Researcher: The target is an MmcQ/YjbR family DNA-binding protein from Coprobacillus cateniformis, and the binder is an antibody Fv.

Target: MKTRQEIITYCLTYQNVYEDYPFSDTNWTCMRHHENHKIFAWIFERNGSIWVNVKGTKGWLDFFREKYKSVVPGYHLSKEHWNSIILDGTVDPKDIEIMIQESYDITLVKRKRK

Starting design: VH: EVQLVESGGGLIQPGGSLRLSCAASGLSFRSRRMSWVRQAPGKGLEWVSVIYHRDYTYYADSVKGRFTISRDNSKNTLYLQMNSLRAEDTAVYYCARLISTESSWGQGTLVTVSS VL: DIQMTQSPSSLSASVGDRVTITCQASQDISGGLNWYQQKPGKAPKLLIYDINDLQTGVPSRFSGSGSGTDFTFTISSLQPEDIATYYCQQMYAEMTTFGQGTRLEIK

This is the structural model for those sequences.
């Protein structure tokens, strides 16, 4: 997994999701839930590589930052809630999919009452 | 509302096989990480297995090679195939959605492995 | 597999007491430590996730702390409805494990 299209195609295998371009700069692809319109993945090109931003809890984020040099604090997002995956061939594709799964799961939550 | 309902529990002899099912309402199993957790009578919780979106599966060492987690997205049903059952597999089996920030649990189904 | 060891196995306390339960991981976990409550005959309920984040609707008397391998669950002022068994859980990436549980009783 190294290309924008590969990540988009994988994200579209999830139920009830859609691809969106919220900025005039179409370099920024986001993947959203239809149910609540929250973003579970950002996909963009930076420094000659495709980057994927994924949401996680503190322990999850720290675990993958420790495992991979190419998993870093989220670019242009809260470093406390997001990682960036640099698709340079060094991150195991299975782990990329698992990180996207976690982001999908934790962003598909119902609104809190009160 | 998410509701998970387990079924297929019962009494079985050692060495036997049993298939547990979990049906959901208010939740599609497609795309979702799903788990089985068991609890022996009077004992603690033991995670058994998980299945991911791409059908990646993981098992506790105590059941590896004997149990198989699977799902049928067309029926919105999660399964646990249990083979070569032993007395220590006696437990209430829970279908659960376990993610980092929340969980949903069924009420469990009892499996008793005894002669 | 990561093993989670809870202490104590059981404990009795009076209403209003501060209660502390500990959980030790067999290796460093960078967070991803959760606490569950289970009442007799009921499915477990998530109280605290990611070490110290309270789940929606959980009273503020419940709290969590810790890092590395050593984690603590605290009830600041025990209430009668807090009679339950408590479990820690690690949510390491692909897999999870539970502690053996701590049974809490009211004197």
């Amino acid at each position: 997994m190294k290309t924008r299209q590969e990540i988009i195609t994988y994200c579209l295998t999830y139920q009830n999701v859609y691809e969106d371009y919220p900025f005039s700069d179409t370099n920024w692809t986001c993947m959203r839930h239809h149910e609540n319109h929250k973003i579970f993945a950002w996909i963009f090109e930076r420094n000659g590589s495709i980057w994927v931003n994924v949401k996680g809890t503190k322990g999850w984020l720290d675990f993958f930052r420790e495992k991979y040099k190419s998993v870093v604090p989220g670019y242009h997002l809260s470093k406390e809630h997001w990682n960036s995956i640099i698709l340079d061939g060094t991150v195991d594709p299975k782990d990329i999919e698992i990180m996207i799964q976690e982001s999908y799961d934790i962003t598909l939550v119902k609104r809190k009452r009160k | 509302e998410v509701q998970l309902v387990e079924s297929g529990g019962g009494l079985i002899q050692p060495g036997g096989s049993l298939r547990l099912s979990c049906a959901a309402s208010g939740l599609s199993f497609r795309s979702r990480r799903m788990s089985w957790v068991r609890q022996a009578p009077g004992k603690g919780l033991e995670w058994v297995s998980v299945i991911y979106h791409r059908d990646y599966t993981y098992y506790a060492d105590s059941v590896k090679g004997r149990f198989t987690i699977s799902r049928d997205n067309s029926k919105n049903t999660l399964y646990l195939q249990m083979n070569s059952l032993r007395a220590e597999d006696t437990a209430v089996y829970y279908c659960a959605r376990l993610i980092s920030t929340e969980s949903s649990w069924g009420q469990g189904t009892l499996v008793t492995v005894s002669s | 597999d990561i093993q989670m060891t809870q202490s104590p196995s059981s404990l009795s306390a009076s209403v209003g007491d501060r209660v502390t339960i500990t959980c030790q991981a067999s290796q460093d976990i960078s967070g991803g430590l959760n606490w569950y409550q289970q009442k007799p005959g009921k499915a477990p309920k998530l109280l605290i996730y990611d070490i110290n984040d309270l789940q929606t609707g959980v009273p503020s008397r419940f709290s969590g702390s810790g890092s590395g391998t050593d984690f603590t669950f605290t009830i600041s002022s025990l209430q009668p409805e807090d009679i339950a068994t408590y479990y820690c859980q690690q949510m390491y990436a692909e897999m999870t494990t539970f502690g053996q549980g701590t049974r809490l009783e009211i004197k």

What is the site like?

Modeller: It is mostly helical, with aromatic patches around Tyr10 and Phe63, an acidic stretch from Asp95 to Asp105, and several lysines. Target residues have no prefix, while H: and L: mark the antibody's heavy and light chains, each numbered sequentially. Every structure and binding outcome here is computed, with nothing measured.

Researcher: Does L:Y92R, in CDR-L3, make this binder stickier to the target?

Modeller: Yes, it is predicted to be stickier, and becomes the current lead. Arginine lies against Phe63, as tyrosine does. L:Ala93 moves from Phe63 to Trp60, H:Thr101 meets Ile106, and H:Arg33 loses its salt bridge to Glu102. These mixed changes don't clearly explain the gain.

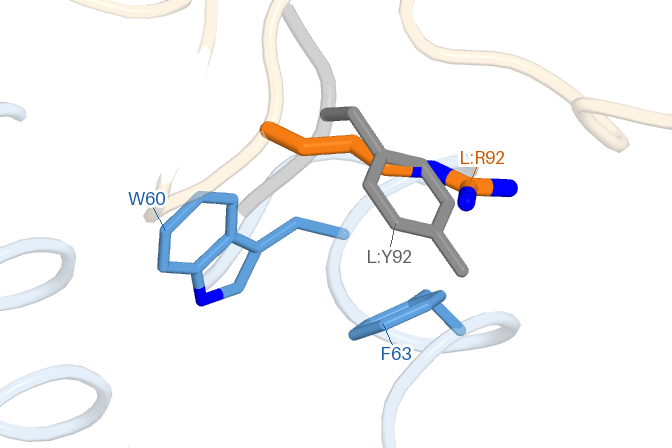
L:Y92R beside Trp60 and Phe63, with the old side chain gray, the new one orange and target residues blue. The close-ups each come from a single predicted structure, whose polar contacts are dashed; a bond that most other predictions lack is treated as absent in the text.

Researcher: Is binding better after L:D50L, in CDR-L2, or not?

Modeller: It's predicted to be far worse. L:Asp50 sits against Thr57 and Lys58, forms a salt bridge with that lysine, and hydrogen-bonds to the backbone of Lys58 and Gly59. Leucine keeps only the Thr57 contact, so losing the polar bonds is the likely cost.

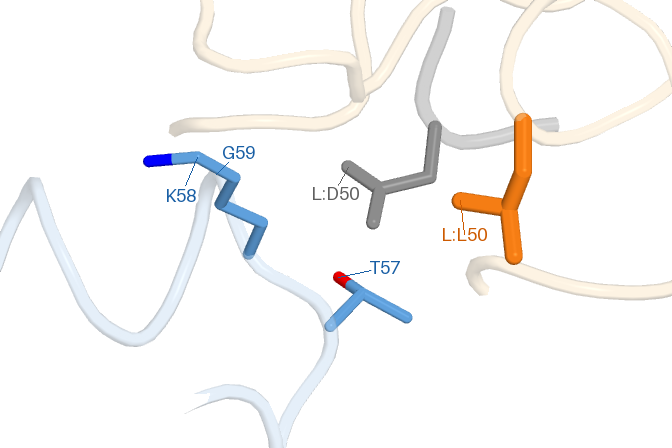
L:D50L with target residues Thr57, Lys58 and Gly59.

Researcher: True or false: L:G31W, in CDR-L1, strengthens binding.

Modeller: False; modelled binding gets weaker. Glycine only grazes Gly59, whereas tryptophan reaches Trp60, Phe63 and Phe64. However, L:Arg92 loses Phe63, L:Ala93 loses Trp60 and H:Ser100 loses Thr57. The large ring may displace its neighbours.

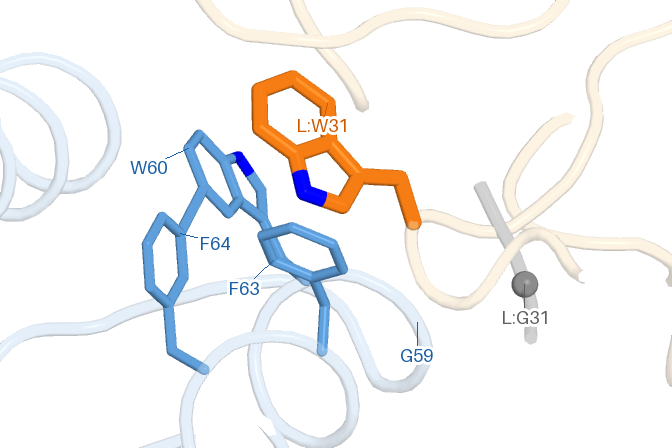
L:G31W near Gly59, Trp60, Phe63 and Phe64, with the old binder laid onto the new pose.

Researcher: Is the L:D50F variant predicted to bind more strongly?

Modeller: No, it appears to bind far more weakly. Phenylalanine rests on Thr57 but supplies neither aspartate's charge nor its hydrogen bonds. Elsewhere, CDR-H1 lets go of Gln15 and Glu35, and new salt bridges from H:Arg33 evidently don't compensate.

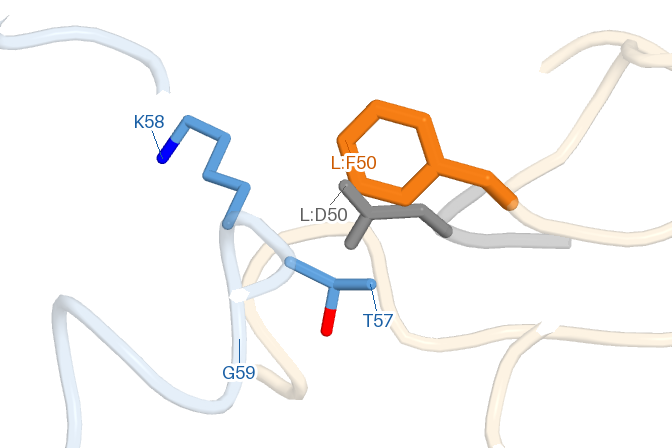
L:D50F with target residues Thr57, Lys58 and Gly59.

Researcher: If the current lead acquires H:R33N, in CDR-H1, which direction does binding move?

Modeller: Downward, the prediction says. In the lead, H:Arg33 only skims Trp60, Gln101, Glu102 and Asp105, and asparagine skims just Gln101 and Asp105. The H:Arg32 salt bridge to Glu35 and the H:Tyr58 hydrogen bond to Lys94 also go. A positive charge may suit this acidic stretch even without close pairing.

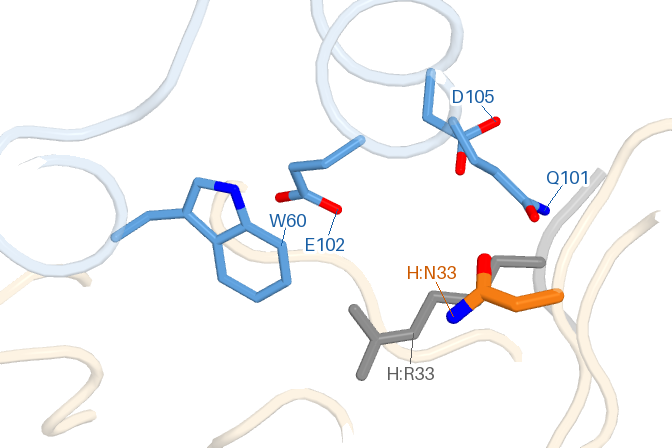
H:R33N near Trp60, Gln101, Glu102 and Asp105.

Researcher: Does H:H53V, in CDR-H2, make the binder stickier?

Modeller: No, less sticky, as modelled. Histidine nestles against Tyr10, Thr13 and Tyr14, hydrogen-bonding to both the side chain and backbone of Thr13. Valine touches Tyr14 and Gln101 and keeps the bond from its own backbone to Gln101, but its side chain cannot hydrogen-bond. Losing Thr13, along with several CDR-H1 contacts, plausibly accounts for the drop.

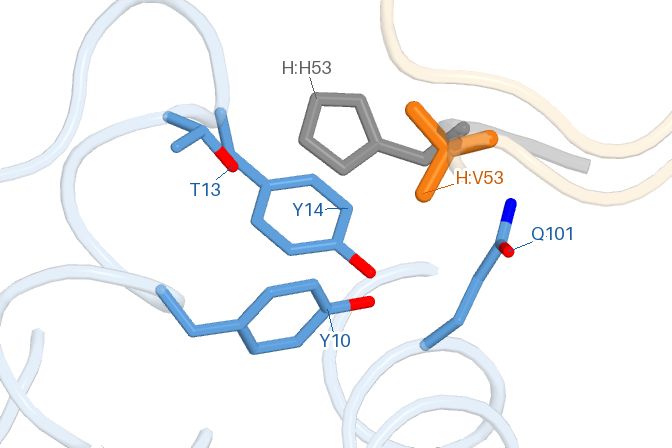
H:H53V among Tyr10, Thr13, Tyr14 and Gln101.

Researcher: And is binding better after H:H53N?

Modeller: Not better; it is predicted to be about unchanged, so the lead keeps histidine. Asparagine retains a hydrogen bond to Thr13, the Tyr14 contact and the backbone bond to Gln101. Set beside valine, this suggests that a polar partner for Thr13 matters more than the ring.

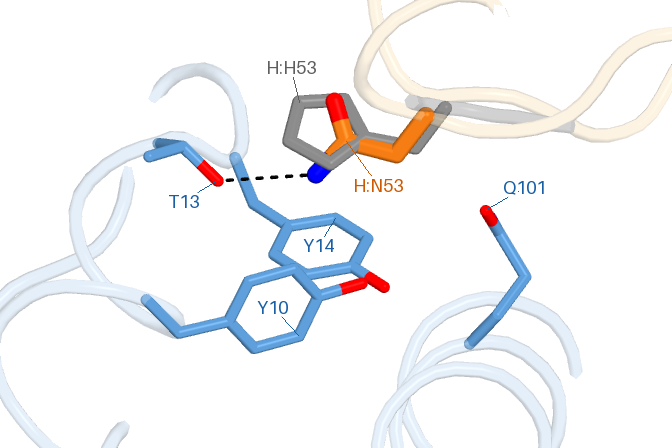
H:H53N among Tyr10, Thr13, Tyr14 and Gln101.

Researcher: True or false: H:Y52K, next door, strengthens binding.

Modeller: False; computed binding gets much weaker. Both side chains lean on Gln101, but with lysine, H:His53 loses its bond to the Thr13 backbone and H:Tyr56 no longer rests against Lys94 and Glu97. The ring may brace CDR-H2 in a way that flexible lysine cannot.

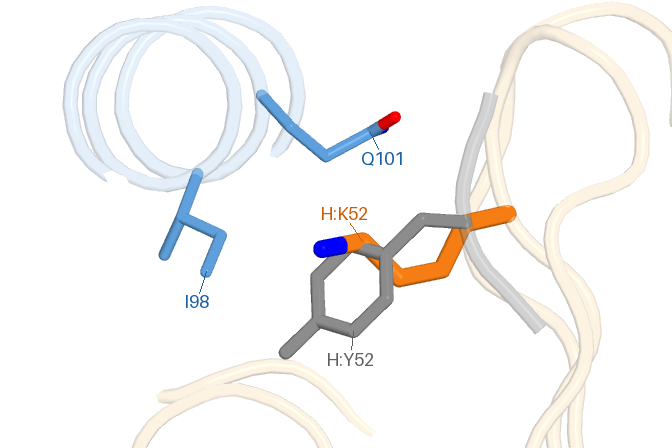
H:Y52K beside Ile98 and Gln101.

Researcher: Is the L:G31L variant predicted to bind more strongly?

Modeller: No, it appears weaker. Leucine gains a contact with Lys58 and nothing is lost elsewhere, so the contacts leave this unexplained. Since tryptophan also does worse, the position may need glycine's smallness or backbone freedom.

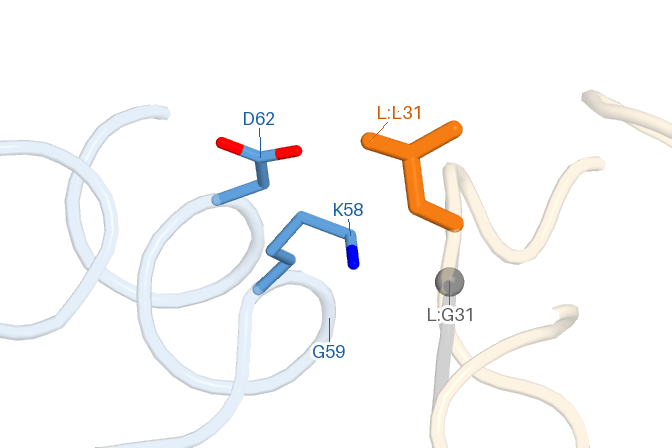
L:G31L near Lys58, Gly59 and Asp62.

Researcher: Suppose the lead acquires H:R54L, in CDR-H2. Which way does binding move?

Modeller: Probably nowhere; the prediction stays flat, and arginine remains. Leucine preserves the contact with Tyr10 but gives up the salt bridge to Glu97. That bridge may be dispensable, or new light-chain hydrogen bonds to Lys58 may offset its loss.

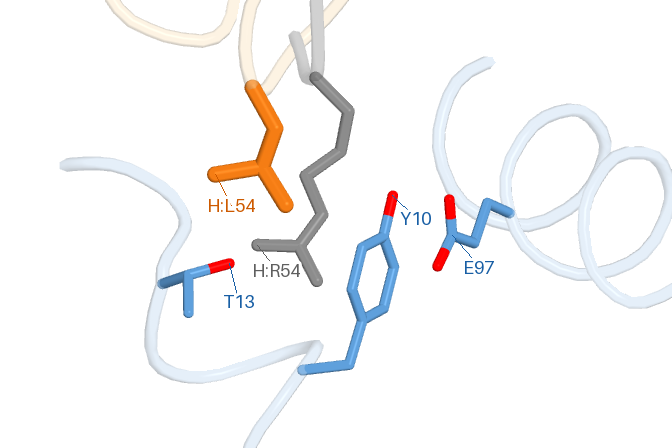
H:R54L with Tyr10, Thr13 and Glu97.

Researcher: Does H:R30Q, in CDR-H1, make the binder stickier?

Modeller: No, about equally sticky by prediction, so it isn't adopted. Either side chain lies along Gln15, a neutral partner that seems not to require a charge.

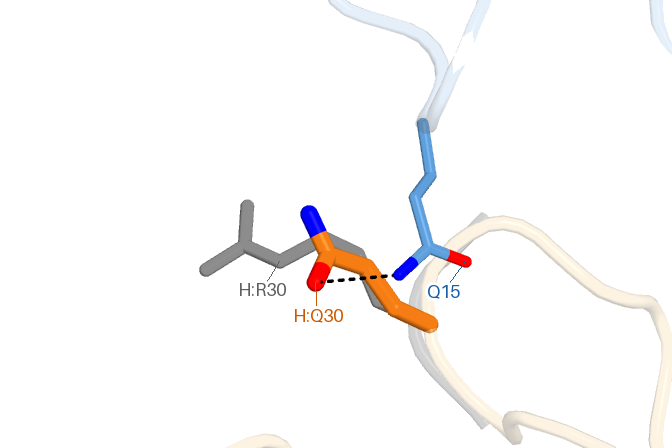
H:R30Q beside target residue Gln15.

Researcher: Is binding better after L:G32N, in CDR-L1, or not?

Modeller: Not better; it is expected to stay much the same, and the lead stands. Asparagine turns a faint touch on Gly59 into firmer contact. There seems to be room for this side chain, but little reward.

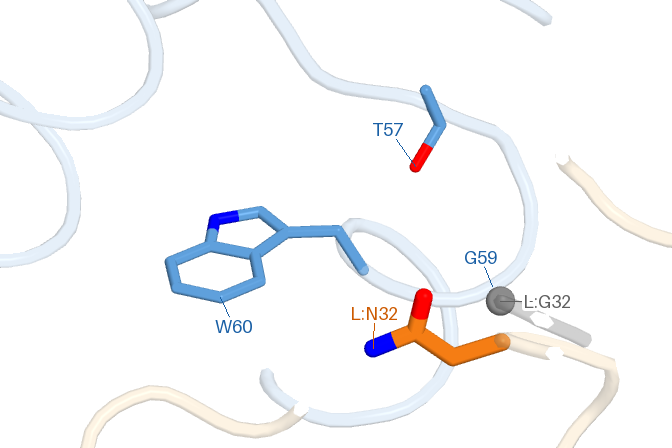
L:G32N near Thr57, Gly59 and Trp60.

Researcher: True or false: L:D50Y strengthens binding.

Modeller: False; predicted binding is far weaker. Tyrosine touches Lys58, but its hydroxyl restores none of aspartate's hydrogen bonds, and the salt bridge is gone. All three larger, uncharged replacements fall sharply, which points to a need for a compact acid here.

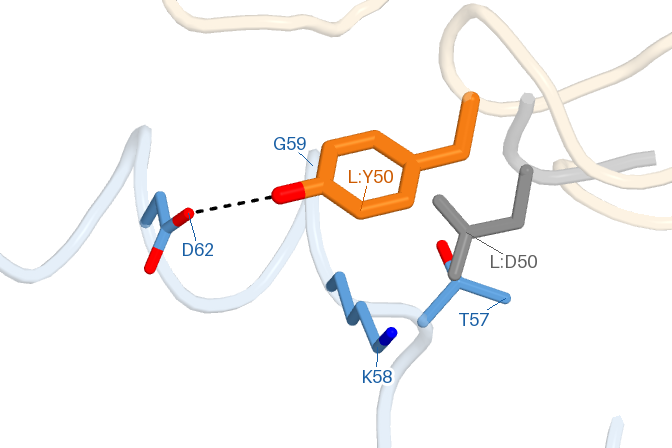
L:D50Y with Thr57, Lys58, Gly59 and Asp62.

Researcher: Is the L:R92W variant predicted to bind more strongly?

Modeller: No, it appears to bind more weakly. Tryptophan keeps the Phe63 contact, adds Gly59 and Glu66, and hydrogen-bonds to the Gly59 backbone. Yet L:Asp50 comes off Thr57 and L:Ala93 off Trp60. With arginine also ahead of tyrosine, a flexible, positive side chain may fit better than a ring near acidic Glu66.

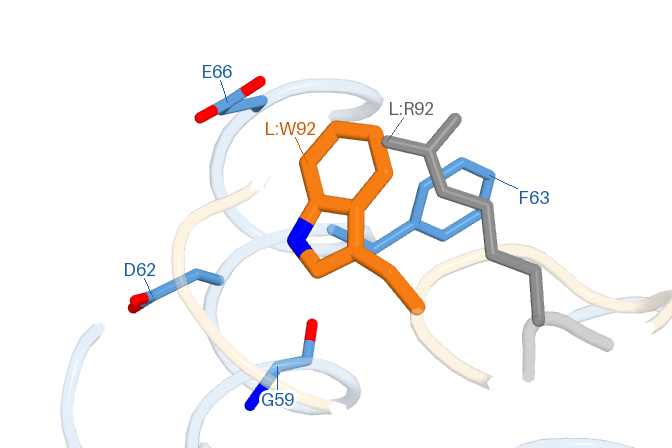
L:R92W near Gly59, Asp62, Phe63 and Glu66, with the old binder laid onto the new pose.

Researcher: If the lead acquires L:E94Y, in CDR-L3, where does binding go?

Modeller: Upward, by the prediction, and this round's variant becomes the current lead. Glutamate holds a negative charge close to Asp95. Tyrosine removes that likely repulsion, settles against Phe63, Phe64, Asp95 and Ile98, and hydrogen-bonds to Lys67 and Asp95. H:Arg33 also regains its bridge to Glu102. Charge relief and new contacts may both contribute.

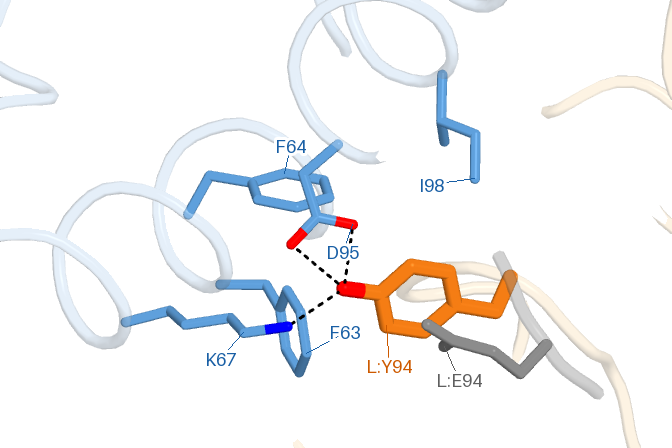
L:E94Y among Phe63, Phe64, Lys67, Asp95 and Ile98.

Researcher: Does L:D53S, in CDR-L2, make that lead stickier?

Modeller: No, it is modelled as about equally sticky, and isn't kept. Neither residue makes a consistent contact with the target, which probably explains the indifference. H:Thr101 picks up Ile106 without evident benefit.

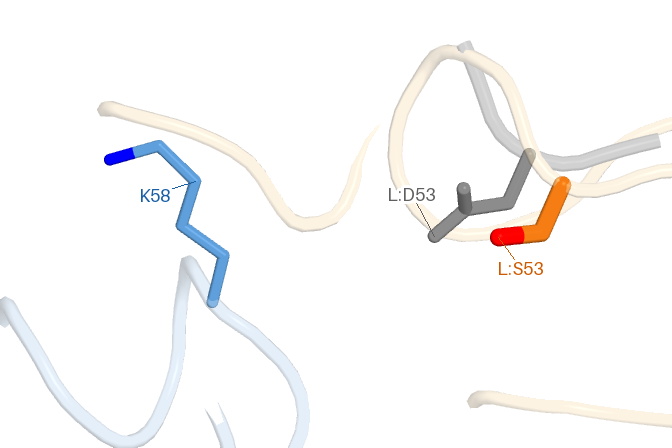
L:D53S with target residue Lys58.

Researcher: Which design comes out best overall?

Modeller: The one carrying L:Y92R and L:E94Y. It is predicted to bind far better than the start, with a confidently modelled interface. In that complex, L:Arg92 also forms a salt bridge with Glu66, and H:Arg33 pairs with Glu102 and Asp105.

Final design: VH: EVQLVESGGGLIQPGGSLRLSCAASGLSFRSRRMSWVRQAPGKGLEWVSVIYHRDYTYYADSVKGRFTISRDNSKNTLYLQMNSLRAEDTAVYYCARLISTESSWGQGTLVTVSS VL: DIQMTQSPSSLSASVGDRVTITCQASQDISGGLNWYQQKPGKAPKLLIYDINDLQTGVPSRFSGSGSGTDFTFTISSLQPEDIATYYCQQMRAYMTTFGQGTRLEIK

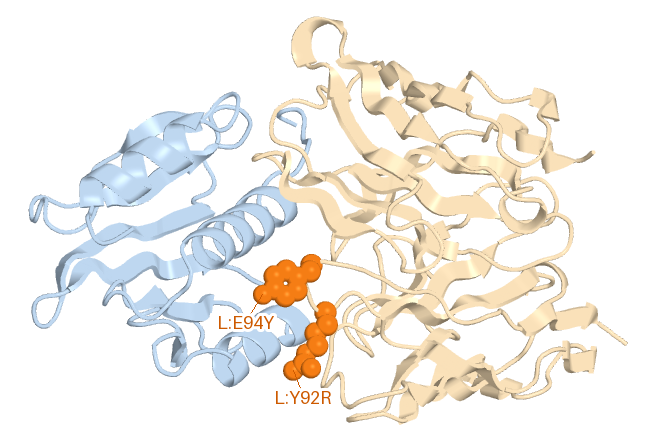
The final complex, with the target pale blue, the binder pale orange, and the L:Y92R and L:E94Y side chains as orange spheres.

Researcher: So what does this target want from a binder?

Modeller: On the light chain, the predictions favor a compact acid, L:Asp50, against Lys58 and the adjoining backbone. Around Phe63 they favor a flexible positive residue, L:Arg92, and a ring with a hydrogen-bonding tip, L:Tyr94. On the heavy chain, they favor positive H:Arg33 facing the acidic stretch, aromatic H:Tyr52 against Gln101, and histidine or asparagine at H:53 to bond with Thr13.

H:30, H:54, L:32 and L:53 each tolerate the one replacement tried. The predictions argue against bulk at L:31, large uncharged residues at L:50, lysine at H:52 and an acid beside Asp95. They also caution against adding tryptophan simply for more contact, since at both L:31 and L:92 it touches more of the target while the design fares worse.